Mutating a minibinder against a Dps protein from Ignavibacteria

The binder covered a largely helical surface of the DNA starvation/stationary phase protection protein (Dps) from Ignavibacteria. This surface combined a cluster of acidic side chains with a stretch where methionines and a tyrosine lay beside exposed glycines. All structures and binding effects described here were computed, not observed.

Target sequence: MSQANARIAALLTDILADQHVIYMKARNYHWNITGPHFFALHTKFEEIYTLFADQIDEVAERIRTFGEKVPGTMVELVNKSSLTEDPDVNGSESKMAGNLADDLSKLAAKMEKSAMEMQNEFQDEVTAGMLYGYAQGFEKDVWMLKSFLA

Starting binder sequence: MSELVAIAKEAARISQRYASAMTREDRQALYQLIGPELGFIRRLLEALEEARSSGDSERARELERQIEAARRTLRAKVQAFGEEVERRKRRQ

Backbone model:
Amino acid sequence: MSQANARIAALLTDILADQHVIYMKARNYHWNITGPHFFALHTKFEEIYTLFADQIDEVAERIRTFGEKVPGTMVELVNKSSLTEDPDVNGSESKMAGNLADDLSKLAAKMEKSAMEMQNEFQDEVTAGMLYGYAQGFEKDVWMLKSFLA
Amino acid sequence: MSELVAIAKEAARISQRYASAMTREDRQALYQLIGPELGFIRRLLEALEEARSSGDSERARELERQIEAARRTLRAKVQAFGEEVERRKRRQ
Repeated sequence: MSQANARIAALLTDILADQHVIYMKARNYHWNITGPHFFALHTKFEEIYTLFADQIDEVAERIRTFGEKVPGTMVELVNKSSLTEDPDVNGSESKMAGNLADDLSKLAAKMEKSAMEMQNEFQDEVTAGMLYGYAQGFEKDVWMLKSFLA
Repeated sequence: MSELVAIAKEAARISQRYASAMTREDRQALYQLIGPELGFIRRLLEALEEARSSGDSERARELERQIEAARRTLRAKVQAFGEEVERRKRRQ
């Protein structure tokens, strides 16, 4: 495997770890949300983790095309992630929506930065295009969650 | 290559218009469609930088025209792909 492929796979693995933390947070919030806006948030959190399940598979499969194995344990993924799980199952609607919006913003920024490196250093326009697409989609989700908090 | 990043983001913005209609297989096909076009544009941008550094103004202007044509082709391909995906979904 080329050194470029190893670096691209490492960047994607870092993203994959964050994706799992957000996936689990969205599921946690979907299960545990209470409050006057329950119906809307319950549905929105489900939409997010459903999207993440699909994108997780896409990223993992892309890592495999570079000849690298994918981390498969929850402990490894959580430890690799730069994001933090939320053990508070009694958080307010505002806390849950805000935490998820912040995480999506951080992941979008990481995806864009990684995509720029893939283009500029390794000319991997395909992988970069994937990440830009994800980040662009998160901008809408962040806007919606922040609009709820207004 | 900040120009290439901007061009890639433009393609992503266009594709997001169709995101709700795309399956996983559609997204994979889209990434493979975009990649080679960006690769071609990257090579043109590299040639443009060389022409500008050497003071070859006529070559630089020709490369600028080629880059703009390639950007239009990329946008058209992404648009056509998205419209085909929506046509297929509408029939279902």

The 92-residue binder met the target with its first two helices. Each variant was built from, and compared with, the best design up to that point, called the parent.

1. V5P+Y31W made no appreciable difference to predicted binding. In helix 1, Pro5 kept the valine's contacts with target Met116 and Tyr132, while residue 31 in helix 2 moved from target Met130 to Gly129 and Tyr132. Binder Lys9 and Arg24 gained salt bridges, but Lys9 and Ala12 left target Tyr132, and binder Gln16 lost its hydrogen bond to the Gly133 backbone. Gains and losses may have cancelled, and the parent stayed.

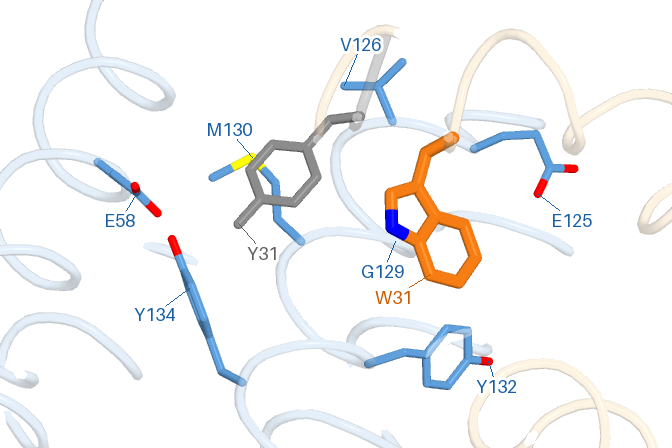
Y31W near target Gly129, Met130 and Tyr132, with the old side chain gray, the new one orange and target residues blue. Throughout, dashed lines are the polar contacts of just the one model drawn; the description keeps to bonds found in a majority of the models.

2. K9R+R13A was predicted to weaken binding, and the variant could not be placed reliably on the target. In the parent, both residues lay in helix 1: Lys9 paired with target Glu112 and rested against Tyr132, and Arg13 touched Gln136. One mutation enlarged a charged group and the other removed one, so either could have been responsible.

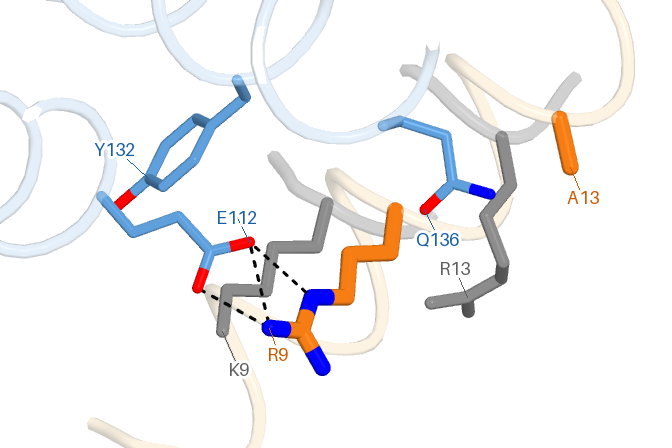
K9R+R13A with target Glu112, Tyr132 and Gln136.

3. S2K left the prediction essentially unchanged and was not kept. Neither serine nor lysine at this spot near the start of helix 1 made lasting contact with the target, so the added charge apparently found no partner.

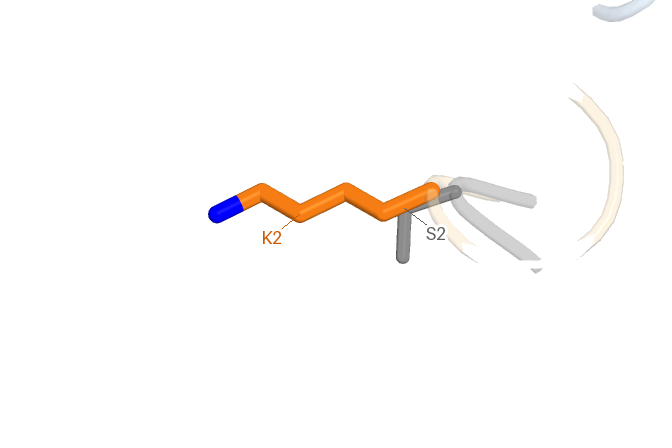
S2K, with no target residue near enough to be drawn.

4. Y31W alone came out level with the parent in the prediction and was set aside. Tryptophan lay against target Met130 as tyrosine had, while binder Arg13 lost its contact with Gln136. A larger ring seemed to offer nothing extra here.

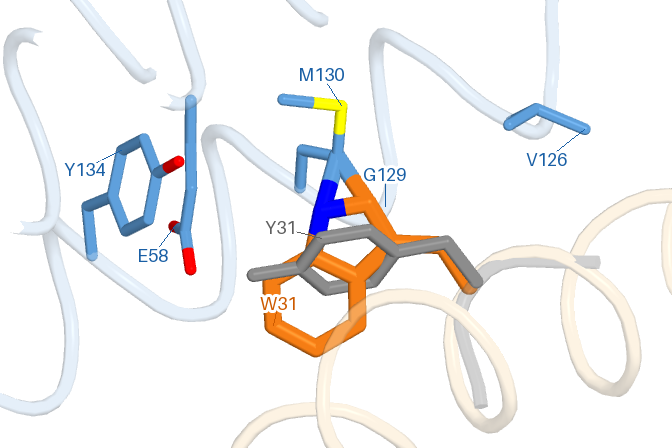
Y31W with target Val126, Gly129 and Met130.

5. The predicted effect of G39H was neutral. In helix 2, Gly39 had only grazed target Glu125, whereas histidine leaned against both Gln123 and Glu125. There was room for a side chain, but more contact did not make a better design, and glycine stayed.

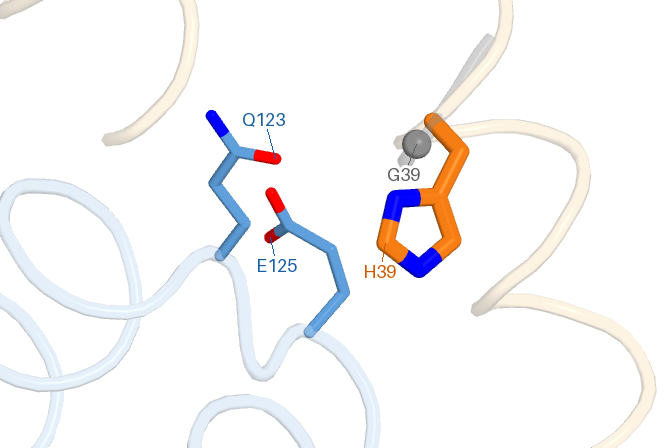
G39H beside target Gln123 and Glu125.

6. Y31L+R75F came out ahead in the prediction and became the parent. Leu31 kept the tyrosine's contact with target Met130 and added Gly129, although binder Arg13 and Gln16 no longer rested against Gln136. A compact, nonpolar leucine plausibly suited the methionine and the backbone that glycine leaves exposed. Residue 75, in helix 3, had no steady target contact before or after, but it could have affected the binder's fold, so neither mutation could be credited alone.

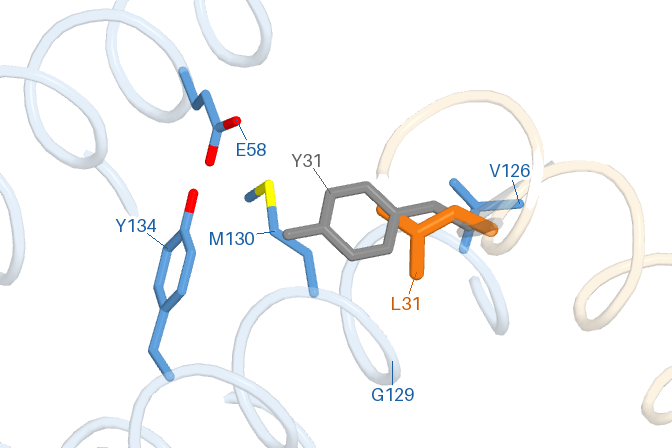
Y31L with target Val126, Gly129 and Met130.

7. R13A was predicted to weaken binding greatly. Binder Arg13 had made a backbone hydrogen bond to target Gln136, which alanine only brushed. Since alanine has the same backbone, that bond alone did not explain the loss. The long, positive side chain may have helped position helix 1 on an acidic target.

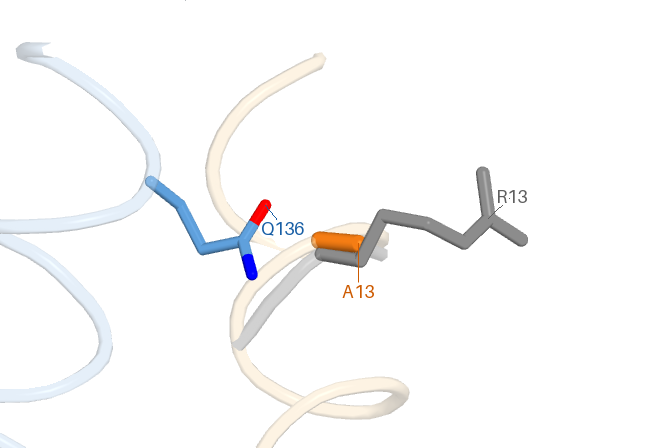
R13A next to target Gln136.

8. For K9R+L31W the predicted effect was negative. Arg9 kept the lysine's salt bridge to target Glu112, its contact with Tyr132 and its backbone hydrogen bond to Gln136. Trp31 likewise kept Gly129 and Met130. The contacts thus offered no explanation, though the bulkier side chains may have fitted the same partners less well.

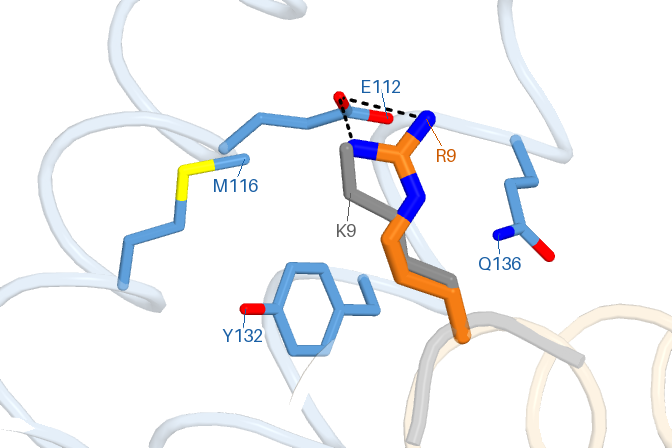
K9R with target Glu112, Met116, Tyr132 and Gln136.

9. V5P+L31W fell behind the parent in the prediction. Pro5 still touched target Met116, but Trp31 held only Gly129 and lost Met130, and binder Arg42 lost a hydrogen bond to the Gln119 backbone. The large ring may have displaced helix 2. Proline can also strain a helix, although the first variant had tolerated it.

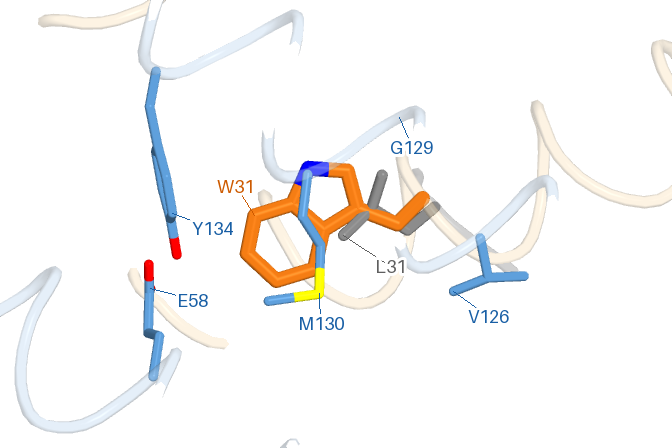
L31W with target Val126, Gly129 and Met130.

10. K9T+R24N had a strongly negative predicted effect, and no dependable binding position emerged. Binder Arg24, in helix 2, had formed salt bridges with target Asp54, Asp57, Glu58 and Glu61, while Lys9 had paired with Glu112. Both replacements were shorter and uncharged, which probably removed attraction at two separate sites, in unknown proportions.

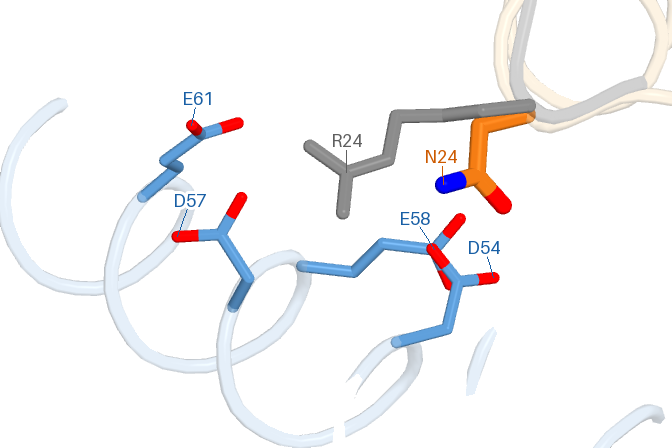
R24N, laid onto the parent's pose, with target Asp54, Asp57, Glu58 and Glu61.

11. V5P+K9R was predicted to weaken binding. Pro5 stayed against target Met116, and binder Gln16 regained contact with Gln136. Arg9, however, kept only Tyr132, giving up the Glu112 salt bridge and the hydrogen bond to Gln136. Every variant carrying K9R had fallen behind, suggesting that arginine was an imperfect substitute for lysine, though it was never tried alone.

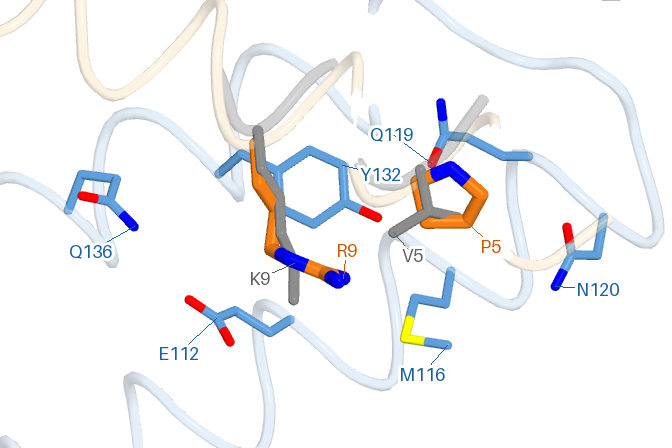
V5P+K9R with target Glu112, Met116, Tyr132 and Gln136.

12. R24K+R27A came out far behind in the prediction, with its placement on the target uncertain. Binder Arg27 had joined Arg24 at the acidic cluster, pairing with target Asp54 and Glu58. Alanine removed that charge. Lysine kept the charge at position 24 but lacked arginine's broad guanidinium group, which can engage several carboxylates at once. Either change might have loosened the network.

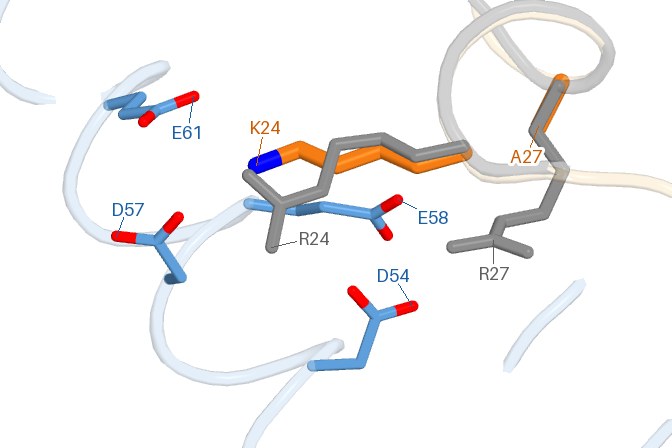
R24K+R27A, laid onto the parent's pose, with target Asp54, Asp57, Glu58 and Glu61.

13. With K9Q+Q16H, predicted binding weakened sharply and the complex could not be modelled with confidence. Glutamine at position 9 had no charge to offer target Glu112. Further along helix 1, Gln16 had hydrogen-bonded to the backbone of target Gly133, which a shorter, stiffer histidine might not reach. The two effects could not be separated.

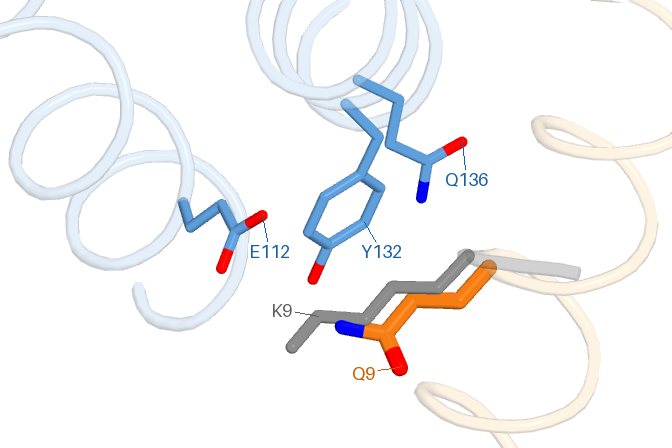
K9Q, laid onto the parent's pose, with target Glu112, Tyr132 and Gln136.

14. The predicted effect of K9G+A12N was strongly negative, and no trustworthy arrangement was found. Glycine removed the side chain that had engaged target Glu112 and Tyr132, and it also tends to destabilize helices. Binder Ala12 had sat against the same tyrosine, where asparagine may have been too large or too polar.

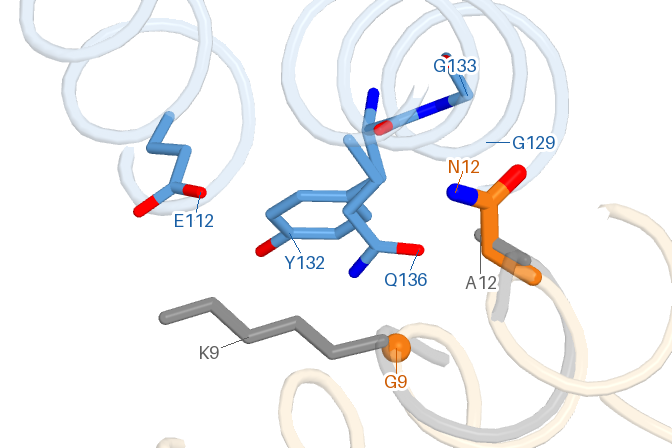
K9G+A12N, laid onto the parent's pose, with target Glu112, Gly129, Tyr132, Gly133 and Gln136.

15. K9F was predicted to weaken binding severely and left the binder's position in doubt. Phenylalanine could in principle lie against target Tyr132, but it could not form a salt bridge with Glu112. This single mutation showed that position 9 mattered by itself, probably through lysine's combination of a slim hydrocarbon stem and a charged tip.

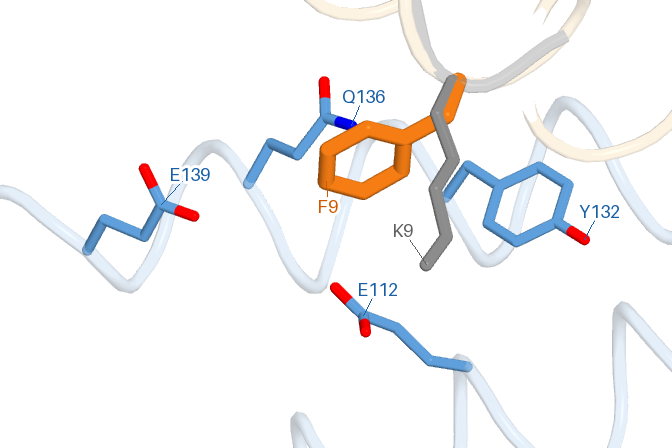
K9F, laid onto the parent's pose, with target Glu112, Tyr132, Gln136 and Glu139.

16. A12L ended far behind in the prediction, without a well-defined complex. Binder Ala12 had lain against target Tyr132, close to Gly129 and Gly133. Leucine was also nonpolar, so size was the likely problem: where helices approach closely, even a hydrophobic side chain can wedge them apart.

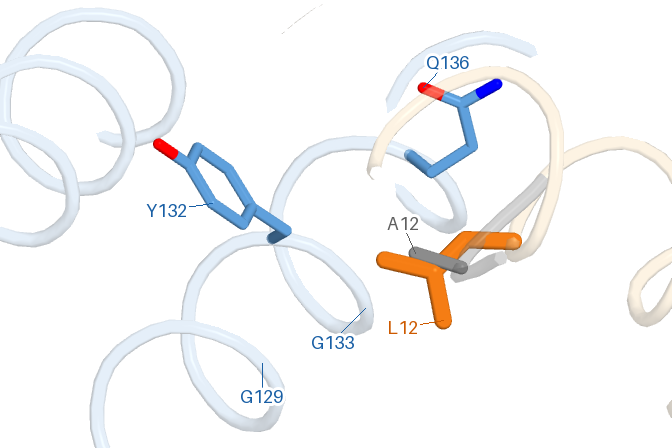
A12L with target Gly129, Tyr132, Gly133 and Gln136.

17. P36K was predicted to strengthen binding and was carried forward. Neither residue at this helix 2 position made steady contact with the target, and the gain appeared elsewhere, where binder Gln16 settled against target Gly133. The benefit was presumably indirect. Replacing proline restores a backbone hydrogen-bond donor and may have regularized the helix, and the added positive charge may have suited the acidic surface.

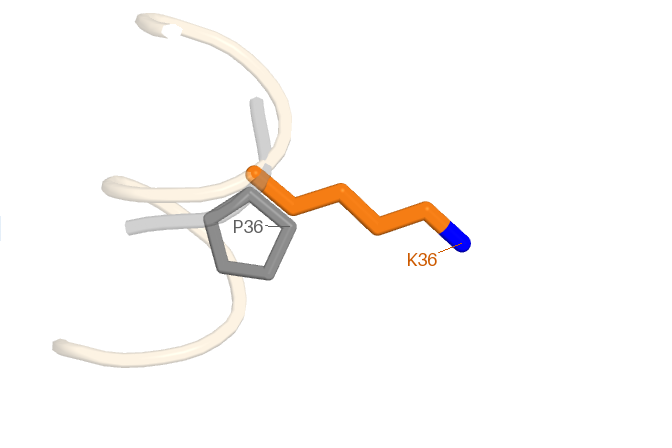
P36K, with no target residue near enough to be drawn.

18. A12L, made on the new parent, had a strongly negative predicted effect. The binder again could not be placed reliably once the alanine against target Tyr132 was enlarged. The same result in two backgrounds supported a tight limit on size at this position.

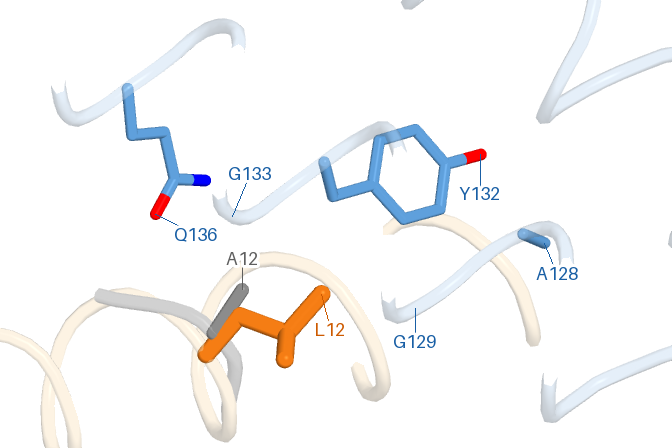
A12L, laid onto the parent's pose, with target Ala128, Gly129, Tyr132, Gly133 and Gln136.

The best design carried Y31L+P36K+R75F. It came out far ahead of the starting binder in the prediction, with a confidently modelled interface.

Final binder sequence: MSELVAIAKEAARISQRYASAMTREDRQALLQLIGKELGFIRRLLEALEEARSSGDSERARELERQIEAARRTLFAKVQAFGEEVERRKRRQ

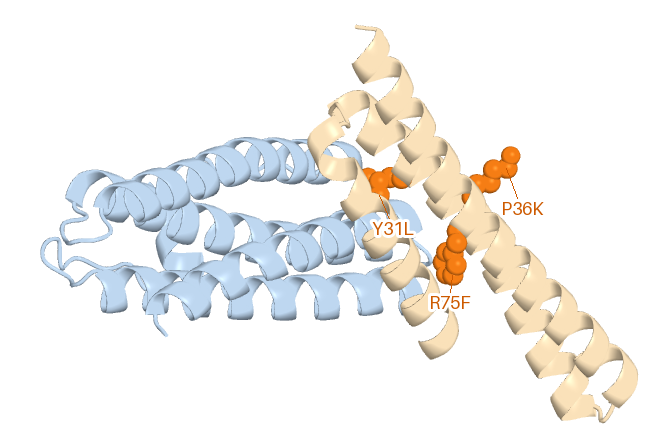
The final complex, with the target pale blue, the binder pale orange and the mutated side chains as orange spheres.

Against this target, the predictions favor positive side chains around a close-fitting, nonpolar center. On binder helix 1, they favor Lys9 for target Glu112 and Tyr132, and Arg13, which in the final model also formed a salt bridge with target Glu139. Position 12 appears to need a residue as small as alanine against Tyr132. Binder Val5 on target Met116, Ala8 on Tyr132 and Gln16 at the Gly133 backbone completed this face.

On helix 2, the predictions favor keeping Arg24 and Arg27 opposite the target's cluster of Asp54, Asp57, Glu58 and Glu61. They also favor leucine over an aromatic residue at position 31, against target Gly129 and Met130, and Phe75 in helix 3, although neither was tested alone. Binder Leu38 and Arg42 held target Glu125, with Arg42 also reaching Gln119 and Gln123, but were never varied. Away from direct contact, lysine is preferred to proline at position 36.

The changes the predictions discourage are enlarging Ala12, replacing Lys9, shortening Arg13 and stripping charge from the arginines that face the acidic cluster.